Side-chain replacements in a minibinder against endolysin

Target, endolysin: MRTSQRGIDLIKSFEGLRLSAYQDSVGVWTIGYGTTRGVTRYMTITVEQAERMLSNDIQRFEPELDRLAKVPLNQNQWDALMSFVYNLGAANLASSTLLKLLNKGDYQGAADQFPRWVNAGGKRLDGLVKRRAAERALFLEPLS

Starting binder, 64 residues: DEIARLFRLFAAAFRRGGDSPETRAVARRLARLAKETGDYIYYRFFFAQFGGERAARLLARYLQ

Co-folded model of the target and the binder:
Amino acid sequence: MRTSQRGIDLIKSFEGLRLSAYQDSVGVWTIGYGTTRGVTRYMTITVEQAERMLSNDIQRFEPELDRLAKVPLNQNQWDALMSFVYNLGAANLASSTLLKLLNKGDYQGAADQFPRWVNAGGKRLDGLVKRRAAERALFLEPLS
Amino acid sequence: DEIARLFRLFAAAFRRGGDSPETRAVARRLARLAKETGDYIYYRFFFAQFGGERAARLLARYLQ
């Protein structure tokens, strides 16, 4: 399945945009909405380039979600989980109680696991609390 | 995707034994491949609930 524009917009709303290359906390050159491939010191990009890079990065993670989810996902559920995977990585999803409940067909139980993923570096972060709440809300939202 | 596979192996090894010979071996392989390809996107996940600052410092050791 492919991430919809609504899923992409959700990711954009939480990832922030940088148009000049910067080093993250471990020295990795990063740009745009979190792209690292081919990024060097002094690199700059346009907003259009950042969006294309984000789309490519998201498409790269879609096979990981496809591999992990063993039950049907609607578009909202897919988009919510893609935002989760983009933020936390497929390895965290793979080992999660969220995925275990999802793969048993317990969609509500899976949704209730999102609020547990609010720490970075051992600290609870308000930005992650807000992101998990938005992802859970999208996951539970009926298709229109 | 070999980097995705190596990152999953790193995550599993770190969960089992933290900073262990197994974890270090995977970290070296991951860092080598990242340097060869210029592909560091999976390093972004250090500070997720899994591993925290300790895992990030272990991986960063091999980026040098």

All structures and outcomes here are computational, judged from a predicted interface and never from an assay.

The binder presents mainly its third helix, which lies against target Val26 and Val28, Phe61, and the stretch from Tyr86 to Gly89. Target Arg60 and Glu64 form salt bridges alongside. Each variant is built on the best design so far, the parent, and is compared with it.

Variant 1. Introduce p.Ala4Ile + p.Gly38His and what you get is a large decline in predicted binding. Binder Ala4 only grazes target Glu64, while the binder's loop residue Gly38 makes a backbone hydrogen bond with the target's own Gly38. The variant cannot be placed reliably, so its contacts are unknown. A side chain at 38 may restrict the loop.

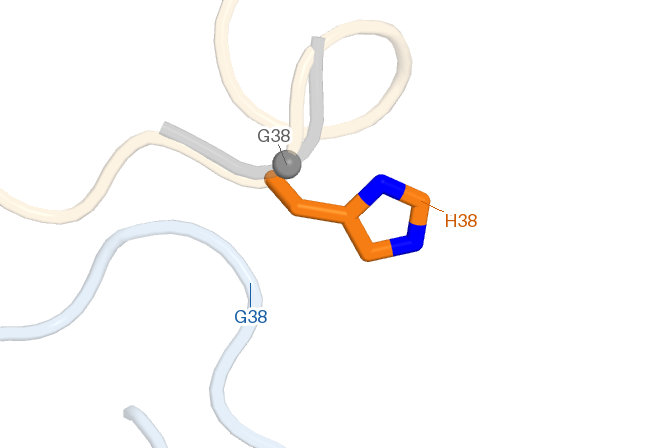
p.Gly38His near target Gly38, overlaid on the parent's pose, with the old side chain gray, the new one orange and target residues blue. Here and below, any dashes link polar atoms that lie close in one sampled model; some don't hold up in repeat predictions, and the text doesn't count them.

Variant 2. Put simply, p.Phe47Leu + p.Leu63Phe is predicted to make the binder stick much less tightly. In the parent, Phe47 rests on target Ser25, and Leu63 brushes target Val26 and Val28. No dependable pose emerges. Losing the ring at 47 or crowding the valines could each be responsible.

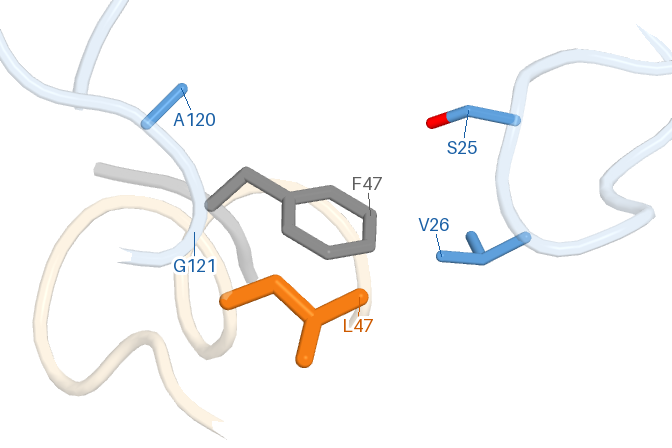
p.Phe47Leu with target Ser25, Val26, Ala120 and Gly121.

Variant 3. p.Ala4His + p.Tyr40Trp: a much worse binder, by prediction. Binder Tyr40 lies against target Val28 and hydrogen-bonds through the backbone to target Thr36. Tryptophan may be too broad there, although the placement is uncertain and position 4 again gains bulk.

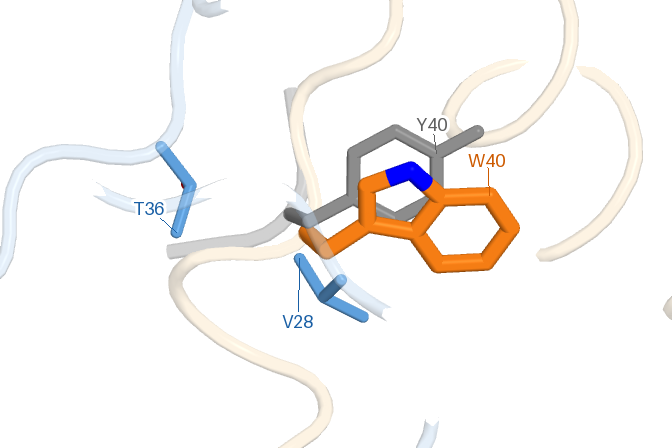
p.Tyr40Trp with target Val28 and Thr36.

Variant 4. Introduce p.Asp1Tyr + p.Arg44Tyr and predicted binding falls sharply. Binder Asp1 forms a salt bridge with target Arg60, and binder Arg44 lies along target Tyr86, donating a hydrogen bond to its backbone. The complex is now unresolved. Tyrosine has neither charge, so both polar anchors are probably weakened.

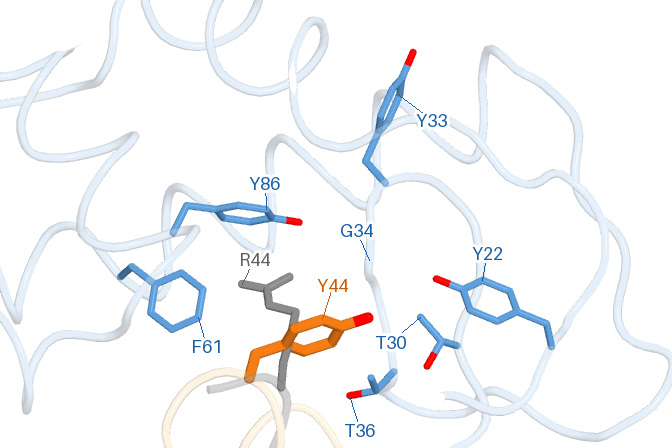
p.Arg44Tyr overlaid on the parent's pose, among target residues including Tyr33, Phe61 and Tyr86.

Variant 5. Put simply, p.Phe7Tyr + p.Tyr42Ser gives a far looser predicted hold. Binder Phe7 hardly reaches target Ala91, whereas Tyr42 sets its ring on target Phe61 and hydrogen-bonds to target Glu64. Serine keeps a hydroxyl but is presumably too short for either job. There is no trustworthy pose to confirm this.

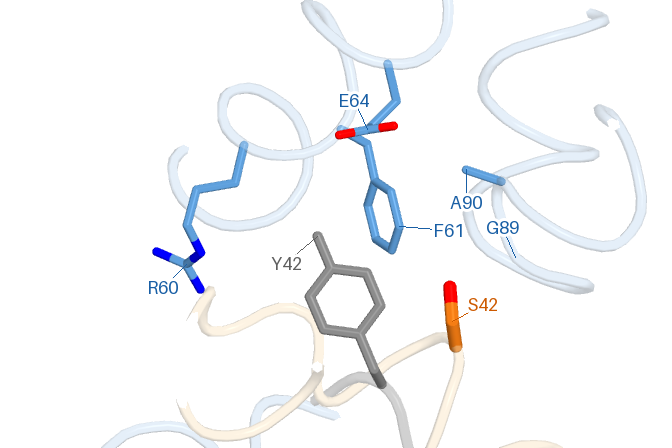
p.Tyr42Ser with target Arg60, Phe61, Glu64, Gly89 and Ala90.

Variant 6. p.Arg44Met + p.Phe46Val: a much weaker binder in the model. Methionine keeps much of arginine's length but cannot donate the hydrogen bond to target Tyr86. Valine replaces a ring that leans on target Val26, and its branching is less suited to a helix. Either might contribute, since the variant finds no settled position.

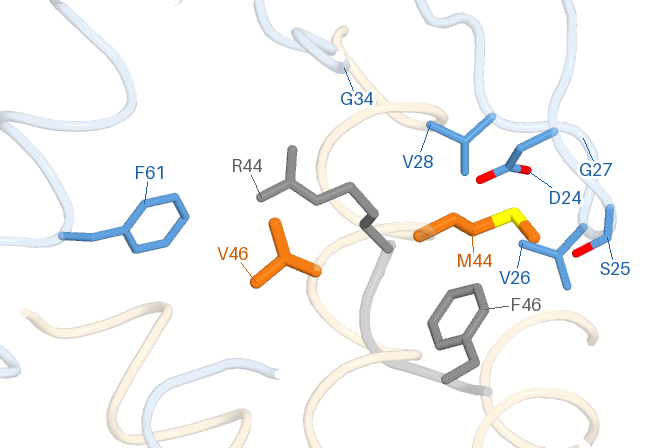
p.Arg44Met + p.Phe46Val overlaid on the parent's pose, near target Asp24 to Val28, Gly34 and Phe61.

Variant 7. Introduce p.Asp39Tyr + p.Phe47His and the result is a steep drop in computed binding. The first replacement removes the charge that pairs with target Arg60, and the second puts a smaller, more polar ring beside target Ser25. The binding mode becomes doubtful, and the two effects cannot be separated.

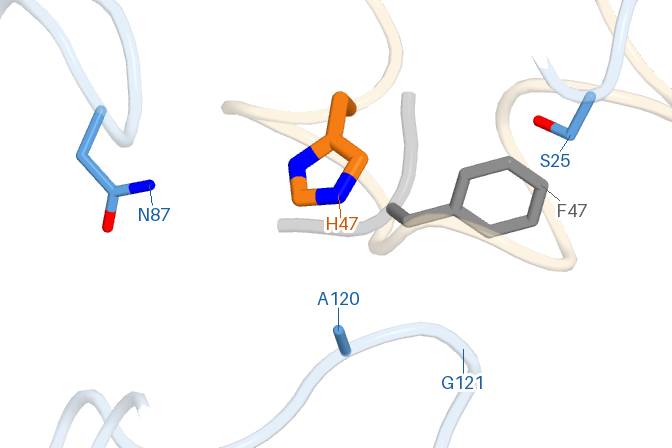
p.Phe47His overlaid on the parent's pose, with target Ser25, Asn87, Ala120 and Gly121.

Variant 8. Put simply, p.Gln49Leu + p.Ala56Tyr is predicted to leave the binder sticking about as before. Gln49 lies against target Trp117, but leucine keeps no steady contact. Tyr56 settles onto target Val26, which alanine only skims. Elsewhere, binder Phe7, Asp39 and Phe45 gain contacts with target Ala91, Arg37 and Tyr86, respectively. Gains and losses may cancel, and the parent is kept.

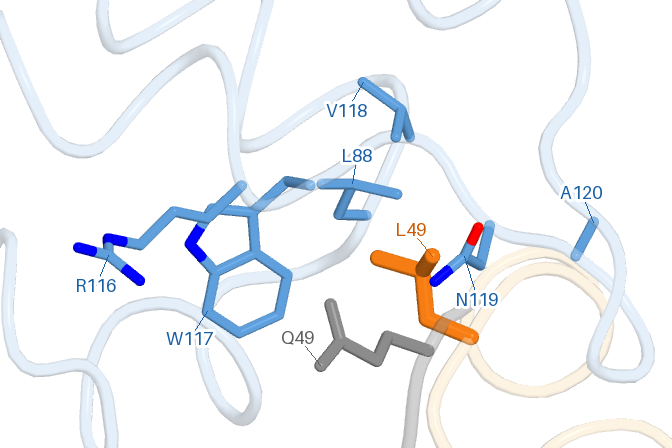
p.Gln49Leu with target Leu88 and Arg116 to Ala120.

Variant 9. p.Ile41Phe + p.Phe47Glu: a far poorer binder, as computed. Binder Ile41 fits against target Asp57 and Phe61, with a backbone hydrogen bond to target Thr36. A rigid ring may not fit that space, while glutamate trades the aromatic surface at 47 for a charge that is costly to bury. No credible pose is available to test either idea.

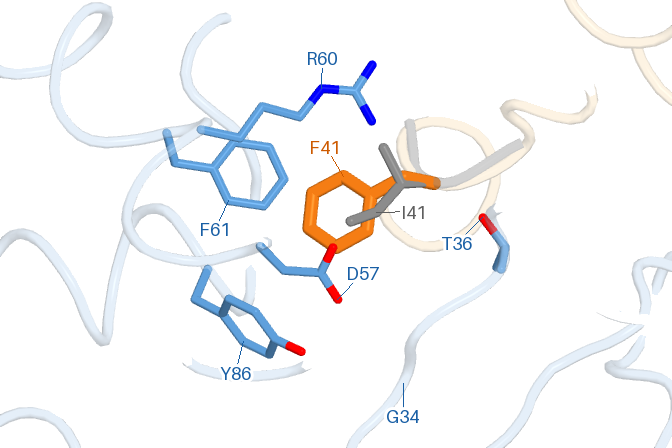
p.Ile41Phe overlaid on the parent's pose, with target residues including Thr36, Asp57, Arg60 and Phe61.

Variant 10. Introduce p.Gly38Thr + p.Phe47Asn and modelled binding declines greatly. The position of the binder is again uncertain. Threonine may constrain the glycine loop, and asparagine is small and polar beside the phenylalanine it replaces. The results so far suggest that 47 needs a large ring, though it has never changed alone.

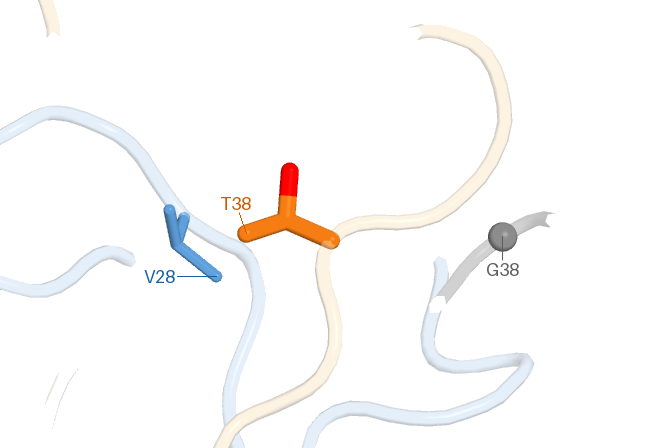
p.Gly38Thr overlaid on the parent's pose, with target Val28.

Variant 11. Put simply, p.Ala4Tyr + p.Gln49Met makes the predicted grip much weaker. The parent's contacts here are with target Glu64 and Trp117, and the variant has no reliable pose. Variant 8 gives up the Trp117 contact at no net cost, so suspicion leans toward position 4, where a third enlargement now accompanies a large loss.

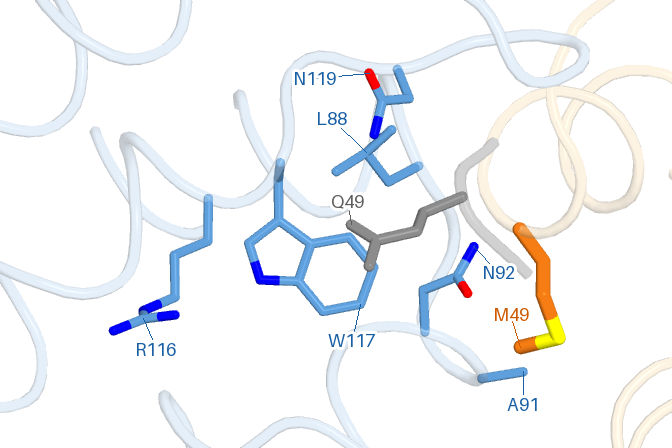
p.Gln49Met overlaid on the parent's pose, with target residues including Leu88, Trp117 and Asn119.

Variant 12. p.Arg8Gln + p.Phe46Ala: a far better binder, by prediction. Binder Arg8 forms a salt bridge with target Glu64 but also presses against the like-charged target Arg67. Neutral Gln8 only grazes target Arg67, Ala91 and Ala94, and Ala46 keeps just a light touch on target Val26. Binder Tyr43 now packs against that valine, Tyr42 adds packing on target Glu64, and Asp39 gains a salt bridge with target Arg37. The backbone hydrogen bonds of binder Gly38 and Tyr40 disappear. Relief of repulsion and room for helix 3 to reseat are both plausible causes. This pair is carried forward as the parent.

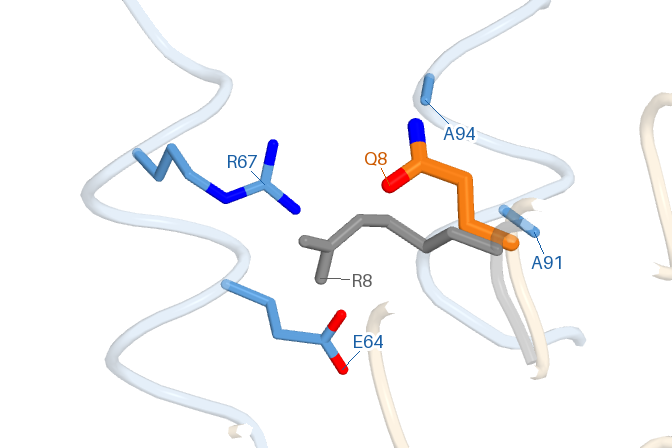
p.Arg8Gln with target Glu64, Arg67, Ala91 and Ala94.

Variant 13. Introduce p.Tyr42Ser + p.Tyr43Glu and what follows is a large loss of predicted binding. In the new parent, Tyr42 covers target Phe61 and Glu64, while Tyr43 covers target Val26 and Val28. Removing both rings probably strips packing from two sides of the helix, and the model no longer places the binder with confidence.

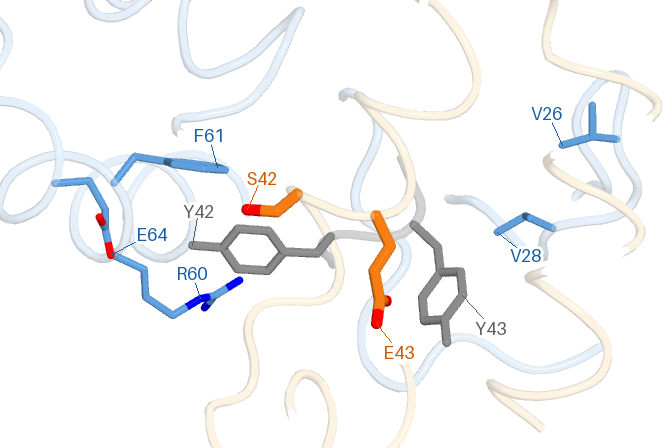
p.Tyr42Ser + p.Tyr43Glu with target Val26, Val28, Arg60, Phe61 and Glu64.

Variant 14. Put simply, p.Tyr43Glu + p.Gly52Asn is expected to make the binder stick far less tightly. Binder Gly52 has no steady target contact, though it may shape its loop. The pose is unresolved, but the likelier problem is glutamate, which would bring a negative charge to the two nonpolar target valines, near target Asp24.

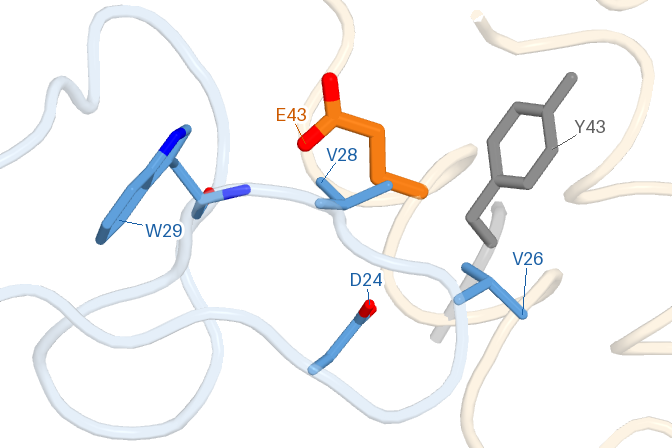
p.Tyr43Glu overlaid on the parent's pose, with target Asp24, Val26, Val28 and Trp29.

Variant 15. p.Phe47Trp + p.Glu53Asp: a better binder in the model. Phe47 touches target Ser25 and Gly121, whereas Trp47 lies against target Asn87, Leu88, Ala120 and Leu128. The larger ring appears to reach a more hydrophobic patch. Position 53 makes no steady contact before or after, so tryptophan is the likelier cause, though it is not tested alone. Binder Ile41 gains packing on target Arg60, and binder Arg15 loses a hydrogen bond to target Ser95. Both replacements pass into the parent.

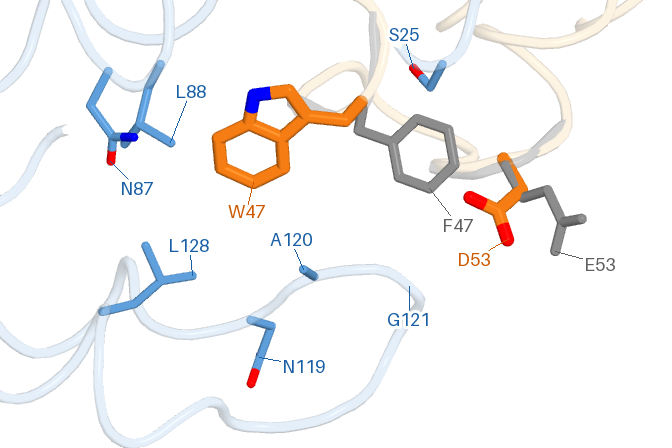
p.Phe47Trp + p.Glu53Asp with target residues including Ser25, Asn87, Leu88, Ala120 and Leu128.

Variant 16. Introduce p.Gln8Met + p.Phe45His and computed binding drops a long way. In this parent, Gln8 rests on target Ala91, and Phe45 nestles between target Phe61 and the Tyr86 to Gly89 stretch. Histidine's polar nitrogens may be poorly satisfied in such an enclosed spot. No firm pose results, and methionine may share the blame.

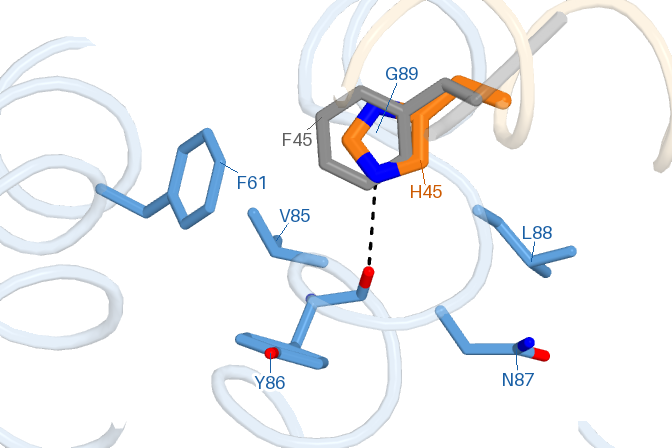
p.Phe45His with target Phe61 and Val85 to Gly89.

Variant 17. Put simply, p.Tyr43Glu + p.Phe45His makes for much weaker predicted sticking. The parent's rings at these positions cover the target valines and the Phe61 and Leu88 surface. Both become more polar, and the binder has no clear placement. Each replacement also appears in an earlier large loss, consistent with both sites favoring nonpolar packing.

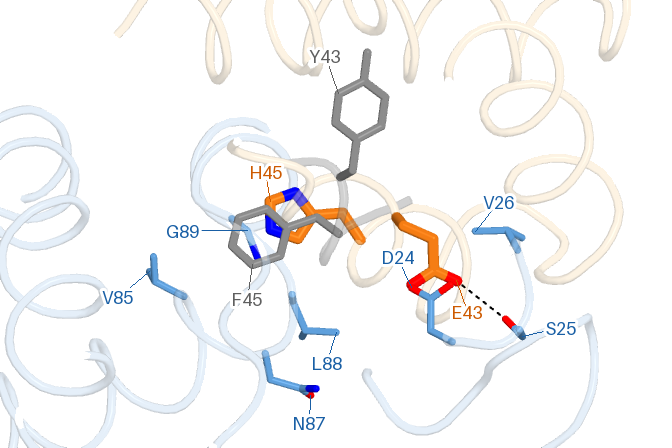
p.Tyr43Glu + p.Phe45His with target Asp24 to Val26, Val85 and Asn87 to Gly89.

Variant 18. p.Tyr42Ser + p.Trp47Phe: a much worse binder, as modelled. Serine removes the ring on target Phe61 and Glu64, and phenylalanine probably gives up the reach toward target Leu128. The pose cannot be trusted. Since earlier parents manage with Phe47, and every Ser42 variant fares badly, serine is the stronger suspect.

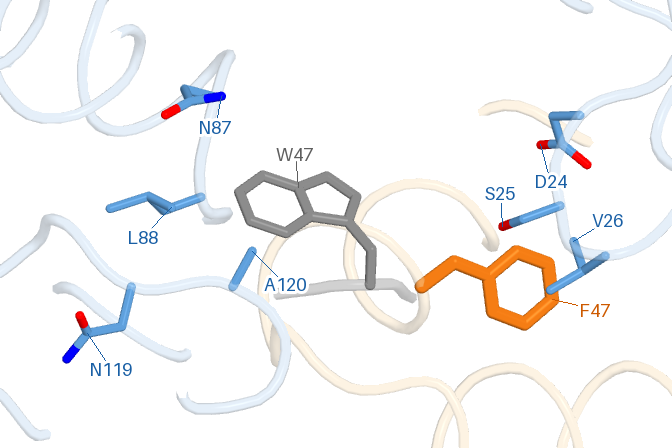
p.Trp47Phe overlaid on the parent's pose, with target residues including Ser25, Asn87, Leu88 and Ala120.

The best design is variant 15, which carries p.Arg8Gln + p.Phe46Ala + p.Phe47Trp + p.Glu53Asp. Its interface is confidently modelled, and it is predicted to bind far better than the starting design.

Final binder: DEIARLFQLFAAAFRRGGDSPETRAVARRLARLAKETGDYIYYRFAWAQFGGDRAARLLARYLQ

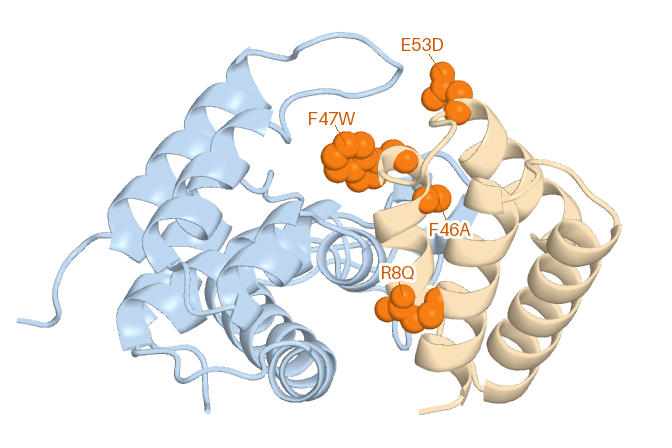
The whole final complex, with the target pale blue, the binder pale orange and side chains that differ from the start as orange spheres.

Because replacements come in pairs, what this target wants at any one position remains an inference. The predictions favor an aromatic-rich third helix: Tyr40 and Tyr43 over the target's valine patch, Tyr42 joining target Phe61 and Glu64, nonpolar Phe45 between target Phe61 and Leu88, and a large tryptophan at 47 reaching target Ala120 and Leu128. Aliphatic Ile41 fits against target Arg60 and Phe61, while position 46 can be as small as alanine.

Around this core, they favor matched charges. Binder Asp1 and Asp39 pair with target Arg60, and Asp39 also with target Arg37. Binder Arg44 forms a salt bridge with target Glu15 and a hydrogen bond to the backbone of target Tyr86. Position 8, near target Arg67, appears suited to a neutral, polar side chain.

The changes to avoid, on these predictions, are smaller or more polar replacements for the rings at 42, 43, 45 and 47, loss of the charges at 1, 39 and 44, and added bulk at 4, 38, 40 or 41.